# A minibinder against a helical face of a TNase-like domain

The surface covered by the binder is a largely helical face of a TNase-like domain-containing protein from Mesangiospermae, bordered by a loop and by strands. Its small nonpolar patches lie among charged and polar side chains.

The target sequence, which may be one domain of the protein: MGNALGFLYGHCCKPSAAGVAYELHTIPVDARGVVDGDGVNVYVSTSDPRESRLVPQEVQITVTERSEARARRDYDQADALRQSIADAGYRFIKVQNEEVLARKYRIRLRGIDAPEGDMPYGKEAKEELAKIVQGKCLRVLVYEEDQYGRCVGDIYCNGIFVQKVMLKKGMAWHYTAYDQRPEFAKWERNARAKRLGLWASANPEKPWDWRKKNRREGR

The starting minibinder, 67 residues long: SEIFEEVAARAKKLLFIVLGKKGISDETTEKYWEEAYKQLKENEKKGRMIPLHKQVKKILKAIEENQ

All structures and binding outcomes described here are computational estimates, and none has been measured.

In the starting model, the binder's first helix runs along this face. Its Ile3, Glu6, Val7 and Arg10 gather around target Pro49 and Arg53. Its Lys13, Leu14, Ile17 and Val18 cover the target from Gln57 to Thr64, and its Lys21 and Lys22 pair with target Glu65 and Glu68. The binder's third helix and the preceding loop complete the interface.

## Round 1: L14Y/K22E

The pair L14Y/K22E is predicted to impair binding, so the starting design is kept. Binder Leu14 rests against target Gln60 and Ile61, and binder Lys22 forms a salt bridge with target Glu68. The variant cannot be placed reliably. Tyrosine may crowd the site, and glutamate may repel Glu68, but their effects cannot be separated.

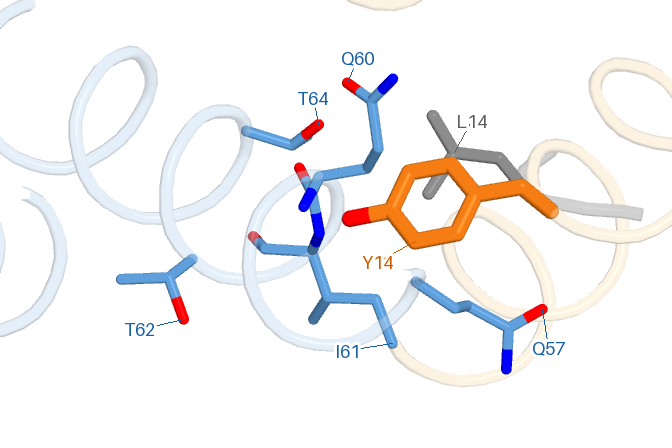
L14Y near target Gln60, Ile61 and Thr64, with the variant laid onto the earlier pose, the old side chain gray, the new one orange and target residues blue. These views use one predicted model apiece and draw its polar contacts as dashes; the text goes by what most predictions agree on, which may be fewer bonds.

## Round 2: R10Q

R10Q is expected to enhance affinity and is carried forward. Binder Arg10, in the first helix, lies against target Arg53 and hydrogen-bonds to the backbone of target Val55. Gln10 keeps the packing but bonds to the backbone of Arg53 itself. The neutral amide plausibly suits this spot because it offers a hydrogen bond without setting a positive charge beside the target's arginine.

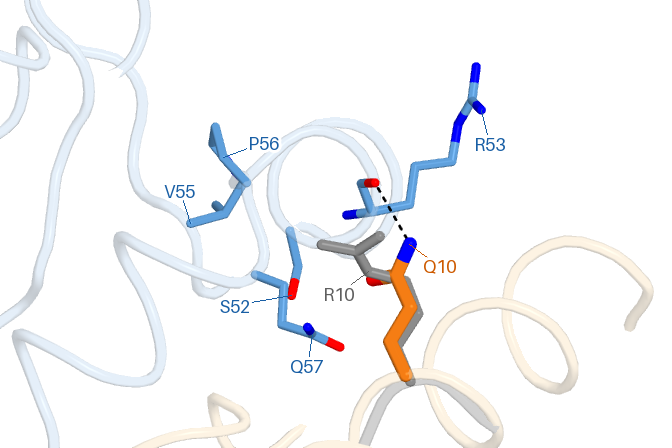
R10Q beside target Arg53, Val55 and Gln57.

## Round 3: I3R/V7F

With I3R/V7F, the design ranks far lower, and both replacements are dropped. Binder Ile3 and Val7 cover target Pro49, with Val7 also touching target Arg53. No dependable pose emerges for the variant. Arginine would bring charge to a nonpolar contact, and phenylalanine needs much more room than valine, so either could disturb this end of the helix.

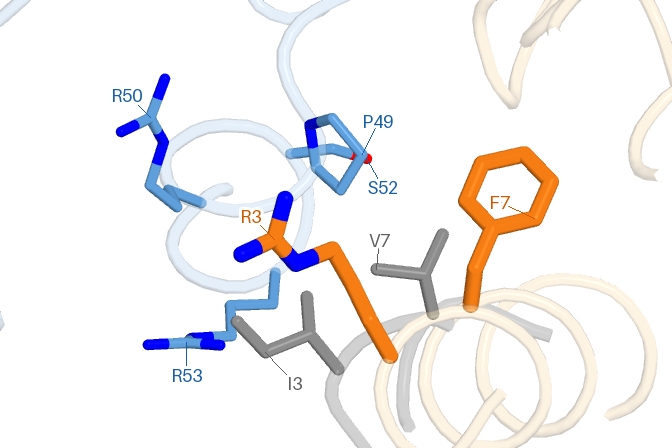
I3R/V7F with target Pro49, Arg50, Ser52 and Arg53.

## Round 4: L52D

L52D brings a predicted loss and is not kept. Binder Leu52, at the start of the third helix, leans on target Gln60. The aspartate's contacts are unknown because the modelled complex is uncertain. A short, charged side chain may give up the leucine's packing while finding no partner to compensate for its partial burial.

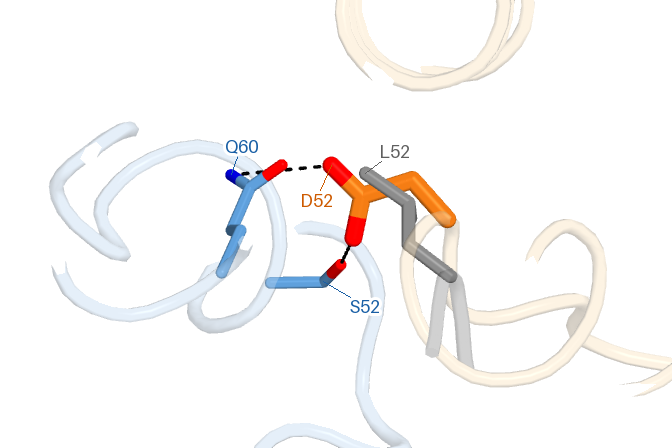
L52D near target Ser52 and Gln60.

## Round 5: M49R

M49R leaves predicted binding about the same, and methionine stays. In the binder's loop, Met49 touches target Pro49. Arginine preserves that contact, reaches target Ser47 and forms a salt bridge with target Asp48. The added contacts bring no clear benefit, perhaps because water competes well for a charge pair at the interface's edge.

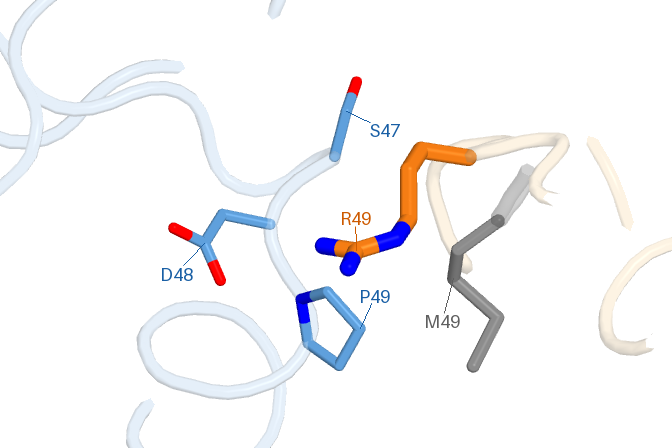
M49R alongside target Ser47, Asp48 and Pro49.

## Round 6: K22H

K22H produces a large predicted gain and joins R10Q in the best design so far. The salt bridge from binder Lys22 to target Glu68 becomes a hydrogen bond from His22. Elsewhere, binder Leu14 reaches target Gln57, binder His53 reaches target Ser67, and the backbones of binder Met49 and target Ser47 form a hydrogen bond. Binder Ile17, Leu52 and Lys54 lose their contacts with target Gln57, Gln60 and Glu99, respectively.

Histidine is shorter and less flexible than lysine, so it may engage the glutamate while letting the whole binder settle more favorably. A salt bridge is not automatically the best way to meet an acidic residue.

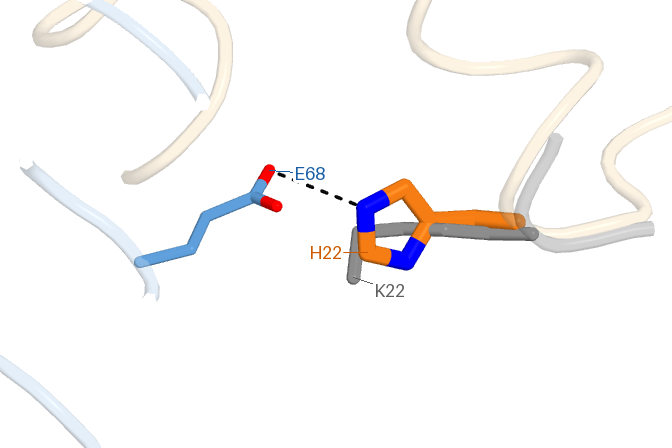
K22H opposite target Glu68.

## Round 7: H22K/M49K

H22K/M49K is expected to reduce affinity greatly and is discarded. Binder Lys22 restores the salt bridge to target Glu68 in place of histidine's hydrogen bond. Binder Lys49 touches target Ser47 but lacks methionine's backbone bond to that residue and its packing against target Pro49. Undoing K22H probably explains much of the loss, given that replacement's effect alone, although the loop change may contribute.

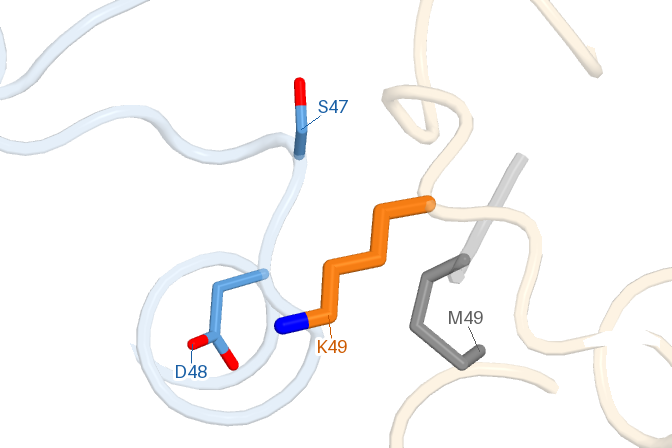
M49K near target Ser47 and Asp48, with the old binder laid onto the new pose.

## Round 8: I17M/R48P

The I17M/R48P variant is predicted to bind far worse and is set aside. Binder Ile17 only grazes target Gln57 and Ile61, as binder Arg48 does target Ser47. These faint contacts do not explain the result, and the variant's placement is unresolved. Proline could distort the loop, or flexible methionine could fit less well than isoleucine.

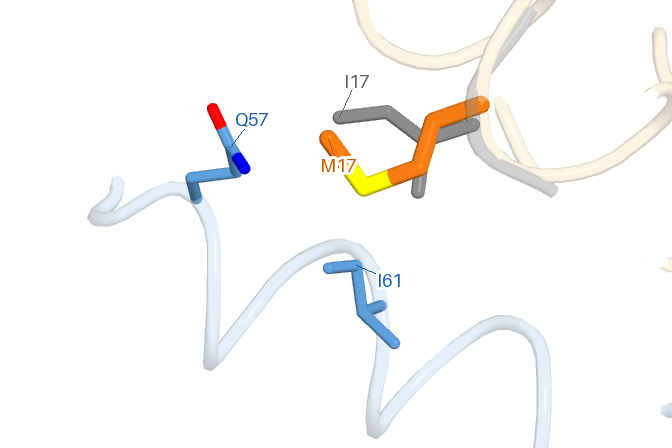
I17M beside target Gln57 and Ile61.

## Round 9: I3T/L60R

A large predicted loss follows I3T/L60R, and neither replacement is retained. Binder Ile3 sits against target Pro49, Arg50 and Arg53, whereas Thr3 makes no lasting contact. Binder Leu60 scarcely reaches target Glu68, but Arg60 forms a salt bridge with it. Meanwhile, binder His22 shifts its hydrogen bond from Glu68 to target Glu65, which loses its salt bridge to binder Lys21. Lost nonpolar packing, competition for the glutamates, or both could be responsible.

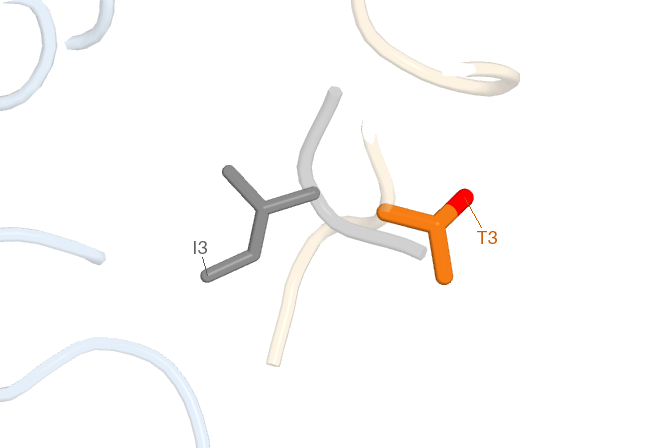
I3T with the old binder laid onto the new pose and no target residue near enough to draw.

## Round 10: E6Y/M49L

E6Y/M49L ranks far lower, leaving the best design so far unchanged. Binder Glu6 lies along target Arg53 and pairs with its charge, while binder Met49 contacts target Ser47 and Pro49. The variant has no trustworthy bound arrangement. Tyrosine cannot supply the salt bridge and branched leucine may alter the loop's fit, but neither is tested alone.

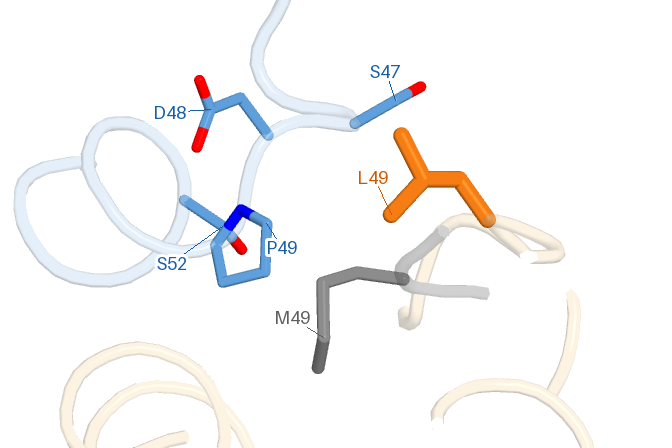
M49L near target Ser47, Asp48 and Pro49, with the variant laid onto the earlier pose.

## Round 11: H53N

H53N is predicted to impair binding severely, so histidine remains. From the third helix, binder His53 spreads across target Val63, Thr64 and Ser67, while Asn53 touches only Val63. Asparagine can mimic some of histidine's hydrogen bonding, but the ring's broader packing surface appears to matter here.

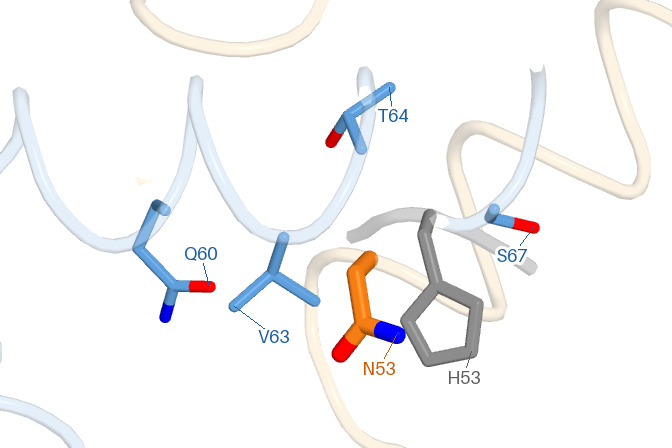
H53N facing target Val63, Thr64 and Ser67.

## Round 12: L14S

L14S makes little difference to predicted affinity and is not adopted. Binder Leu14 contacts target Gln57, Gln60 and Ile61, whereas Ser14 hydrogen-bonds to Gln57. Binder Ile17 and Val18 now meet Ile61, and binder Leu52 meets Gln60. The new bond and the neighbors' packing may together make up for the missing leucine.

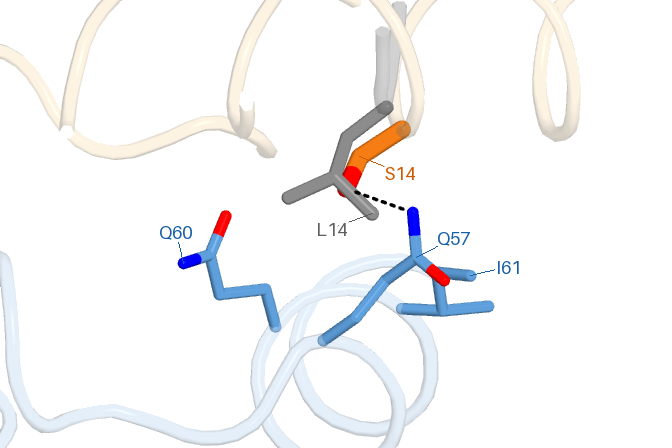
L14S among target Gln57, Gln60 and Ile61.

## Round 13: K21R/L52Q

K21R/L52Q is predicted to improve binding, and both replacements enter the best design so far. Binder Arg21 keeps lysine's salt bridge to target Glu65. Where binder Leu52 only brushes target Gln60 and Thr64, Gln52 nestles against target Ser52 and Gln60, hydrogen-bonding to the serine's backbone and to the glutamine.

Binder Ile17 also regains packing against target Gln57 and Ile61, and binder Lys54 its bond to the backbone of target Glu99. Some contacts lapse, including the backbone bond between binder Met49 and target Ser47. The amide's new bonds are an attractive explanation, but the gain belongs to the pair.

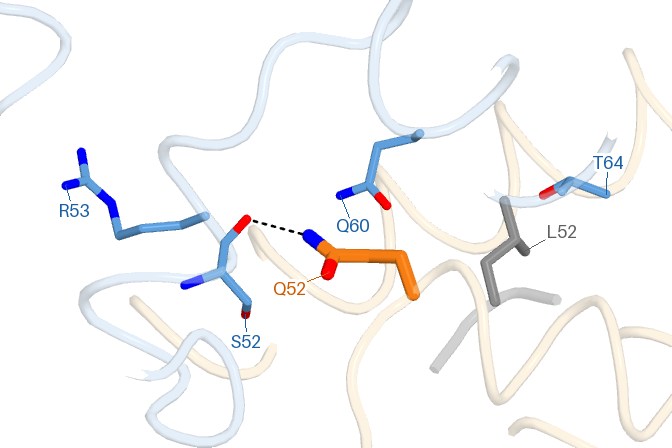
L52Q with target Ser52, Arg53, Gln60 and Thr64.

## Round 14: V7I

V7I ranks about level with the best design so far, which keeps valine. Both side chains rest on target Pro49 and Arg53, although in the variant binder Gln52 loses its packing against target Ser52. The site seems to accommodate an extra carbon without rewarding it.

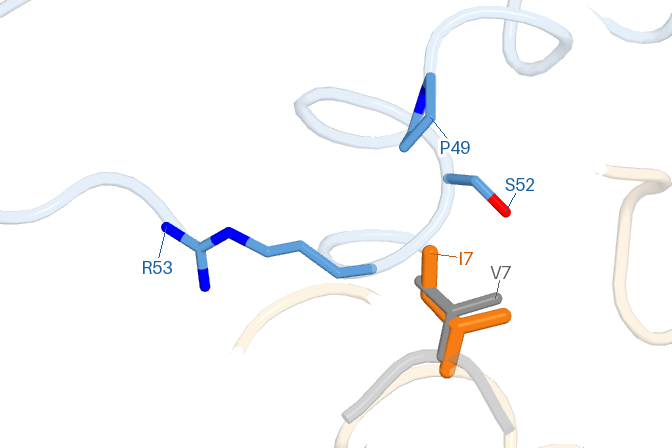
V7I next to target Pro49, Ser52 and Arg53.

## Round 15: I3T/K13A

I3T/K13A is expected to reduce affinity sharply and is rejected. Binder Ile3 covers target Pro49, and binder Lys13 lies against target Gln57. The variant's position is too uncertain to assign contacts. Both replacements remove hydrocarbon surface. Together with round 9, this casts suspicion on I3T, though it is never tested alone.

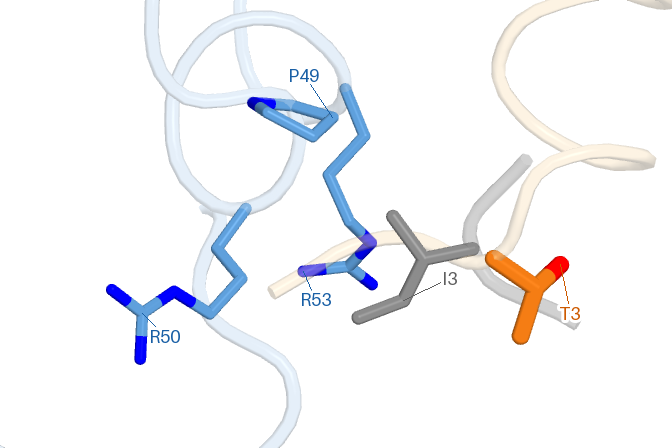
I3T near target Pro49, Arg50 and Arg53, with the variant laid onto the earlier pose.

## Round 16: M49F/Q52L

The M49F/Q52L variant is predicted to bind worse and is not carried forward. Binder Met49 now only skims target Ser47 and Pro49, while Phe49 packs against both and against target Asp48 and Ser52. Binder Leu52 still touches target Gln60 but loses glutamine's hydrogen bonds. The result fits a useful role for those bonds, although the phenylalanine could carry its own cost.

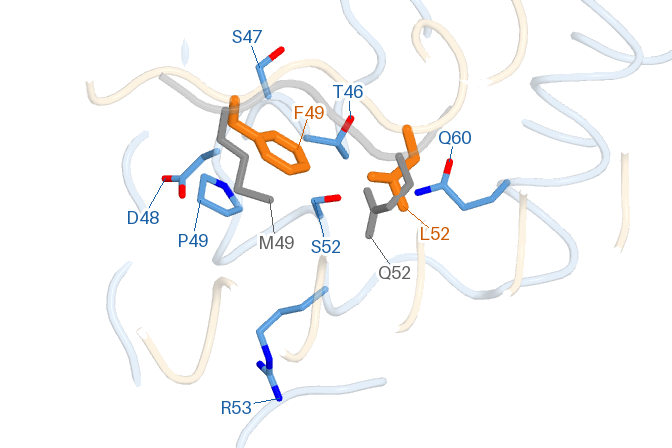
M49F/Q52L with target Ser47, Asp48, Pro49, Ser52 and Gln60.

## Round 17: H53N

Applied to the updated design, H53N again gives a large predicted loss and is dropped. Binder His53 now rests on target Val63 and Leu101. Asn53 keeps Val63 and hydrogen-bonds to target Gln60, but loses Leu101, while binder Val7 parts from target Pro49. The added polar bond apparently cannot replace the ring's packing.

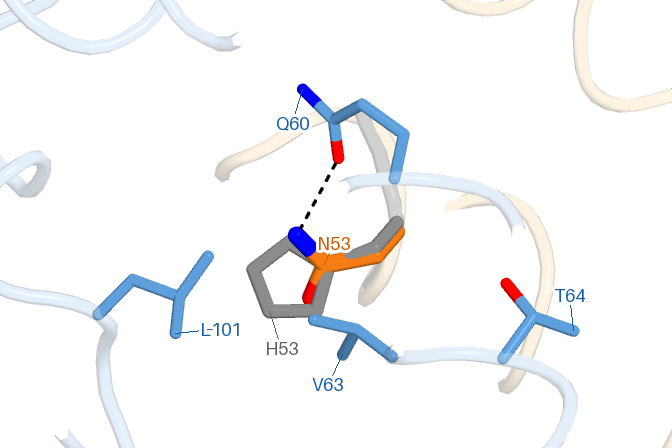
H53N among target Gln60, Val63, Thr64 and Leu101.

## The final design: R10Q/K21R/K22H/L52Q

The best design overall comes from round 13 and is predicted to bind far better than the start, with a confidently modelled interface.

Its sequence: SEIFEEVAAQAKKLLFIVLGRHGISDETTEKYWEEAYKQLKENEKKGRMIPQHKQVKKILKAIEENQ

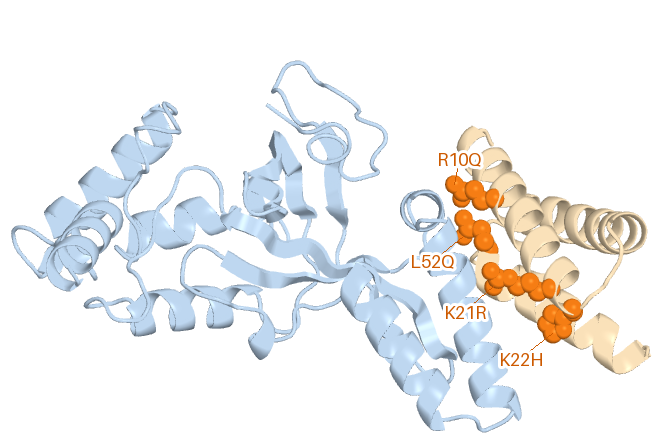
The final complex, with the target pale blue, the binder pale orange and the side chains changed by R10Q/K21R/K22H/L52Q as orange spheres.

## What the target asks of a binder

The predictions most clearly favor a neutral amide at binder position 10 beside target Arg53, histidine at 22 to hydrogen-bond with target Glu68, and a histidine ring at 53 over target Val63. Single replacements support each preference.

Paired replacements suggest, less firmly, branched nonpolar residues at binder positions 3 and 7 over target Pro49, and an acid at 6 for target Arg53. They also favor glutamine at 52, between target Ser52 and Gln60, together with arginine at 21 facing target Glu65. Binder Leu14, Ile17 and Val18 cover the middle of the site, and binder Lys54 pairs with target Glu98. There is some latitude, since L14S, V7I and M49R each change little.

The predictions disfavor aspartate at binder position 52, asparagine at 53 and a return to lysine at 22. Polar or charged residues at 3 and aromatic ones at 6, 7, 14 or 49 deserve caution, although they appear only in pairs. Extra salt bridges or added bulk do not reliably improve predicted binding, and this surface seems to reward side chains that combine close packing with a well-placed hydrogen bond.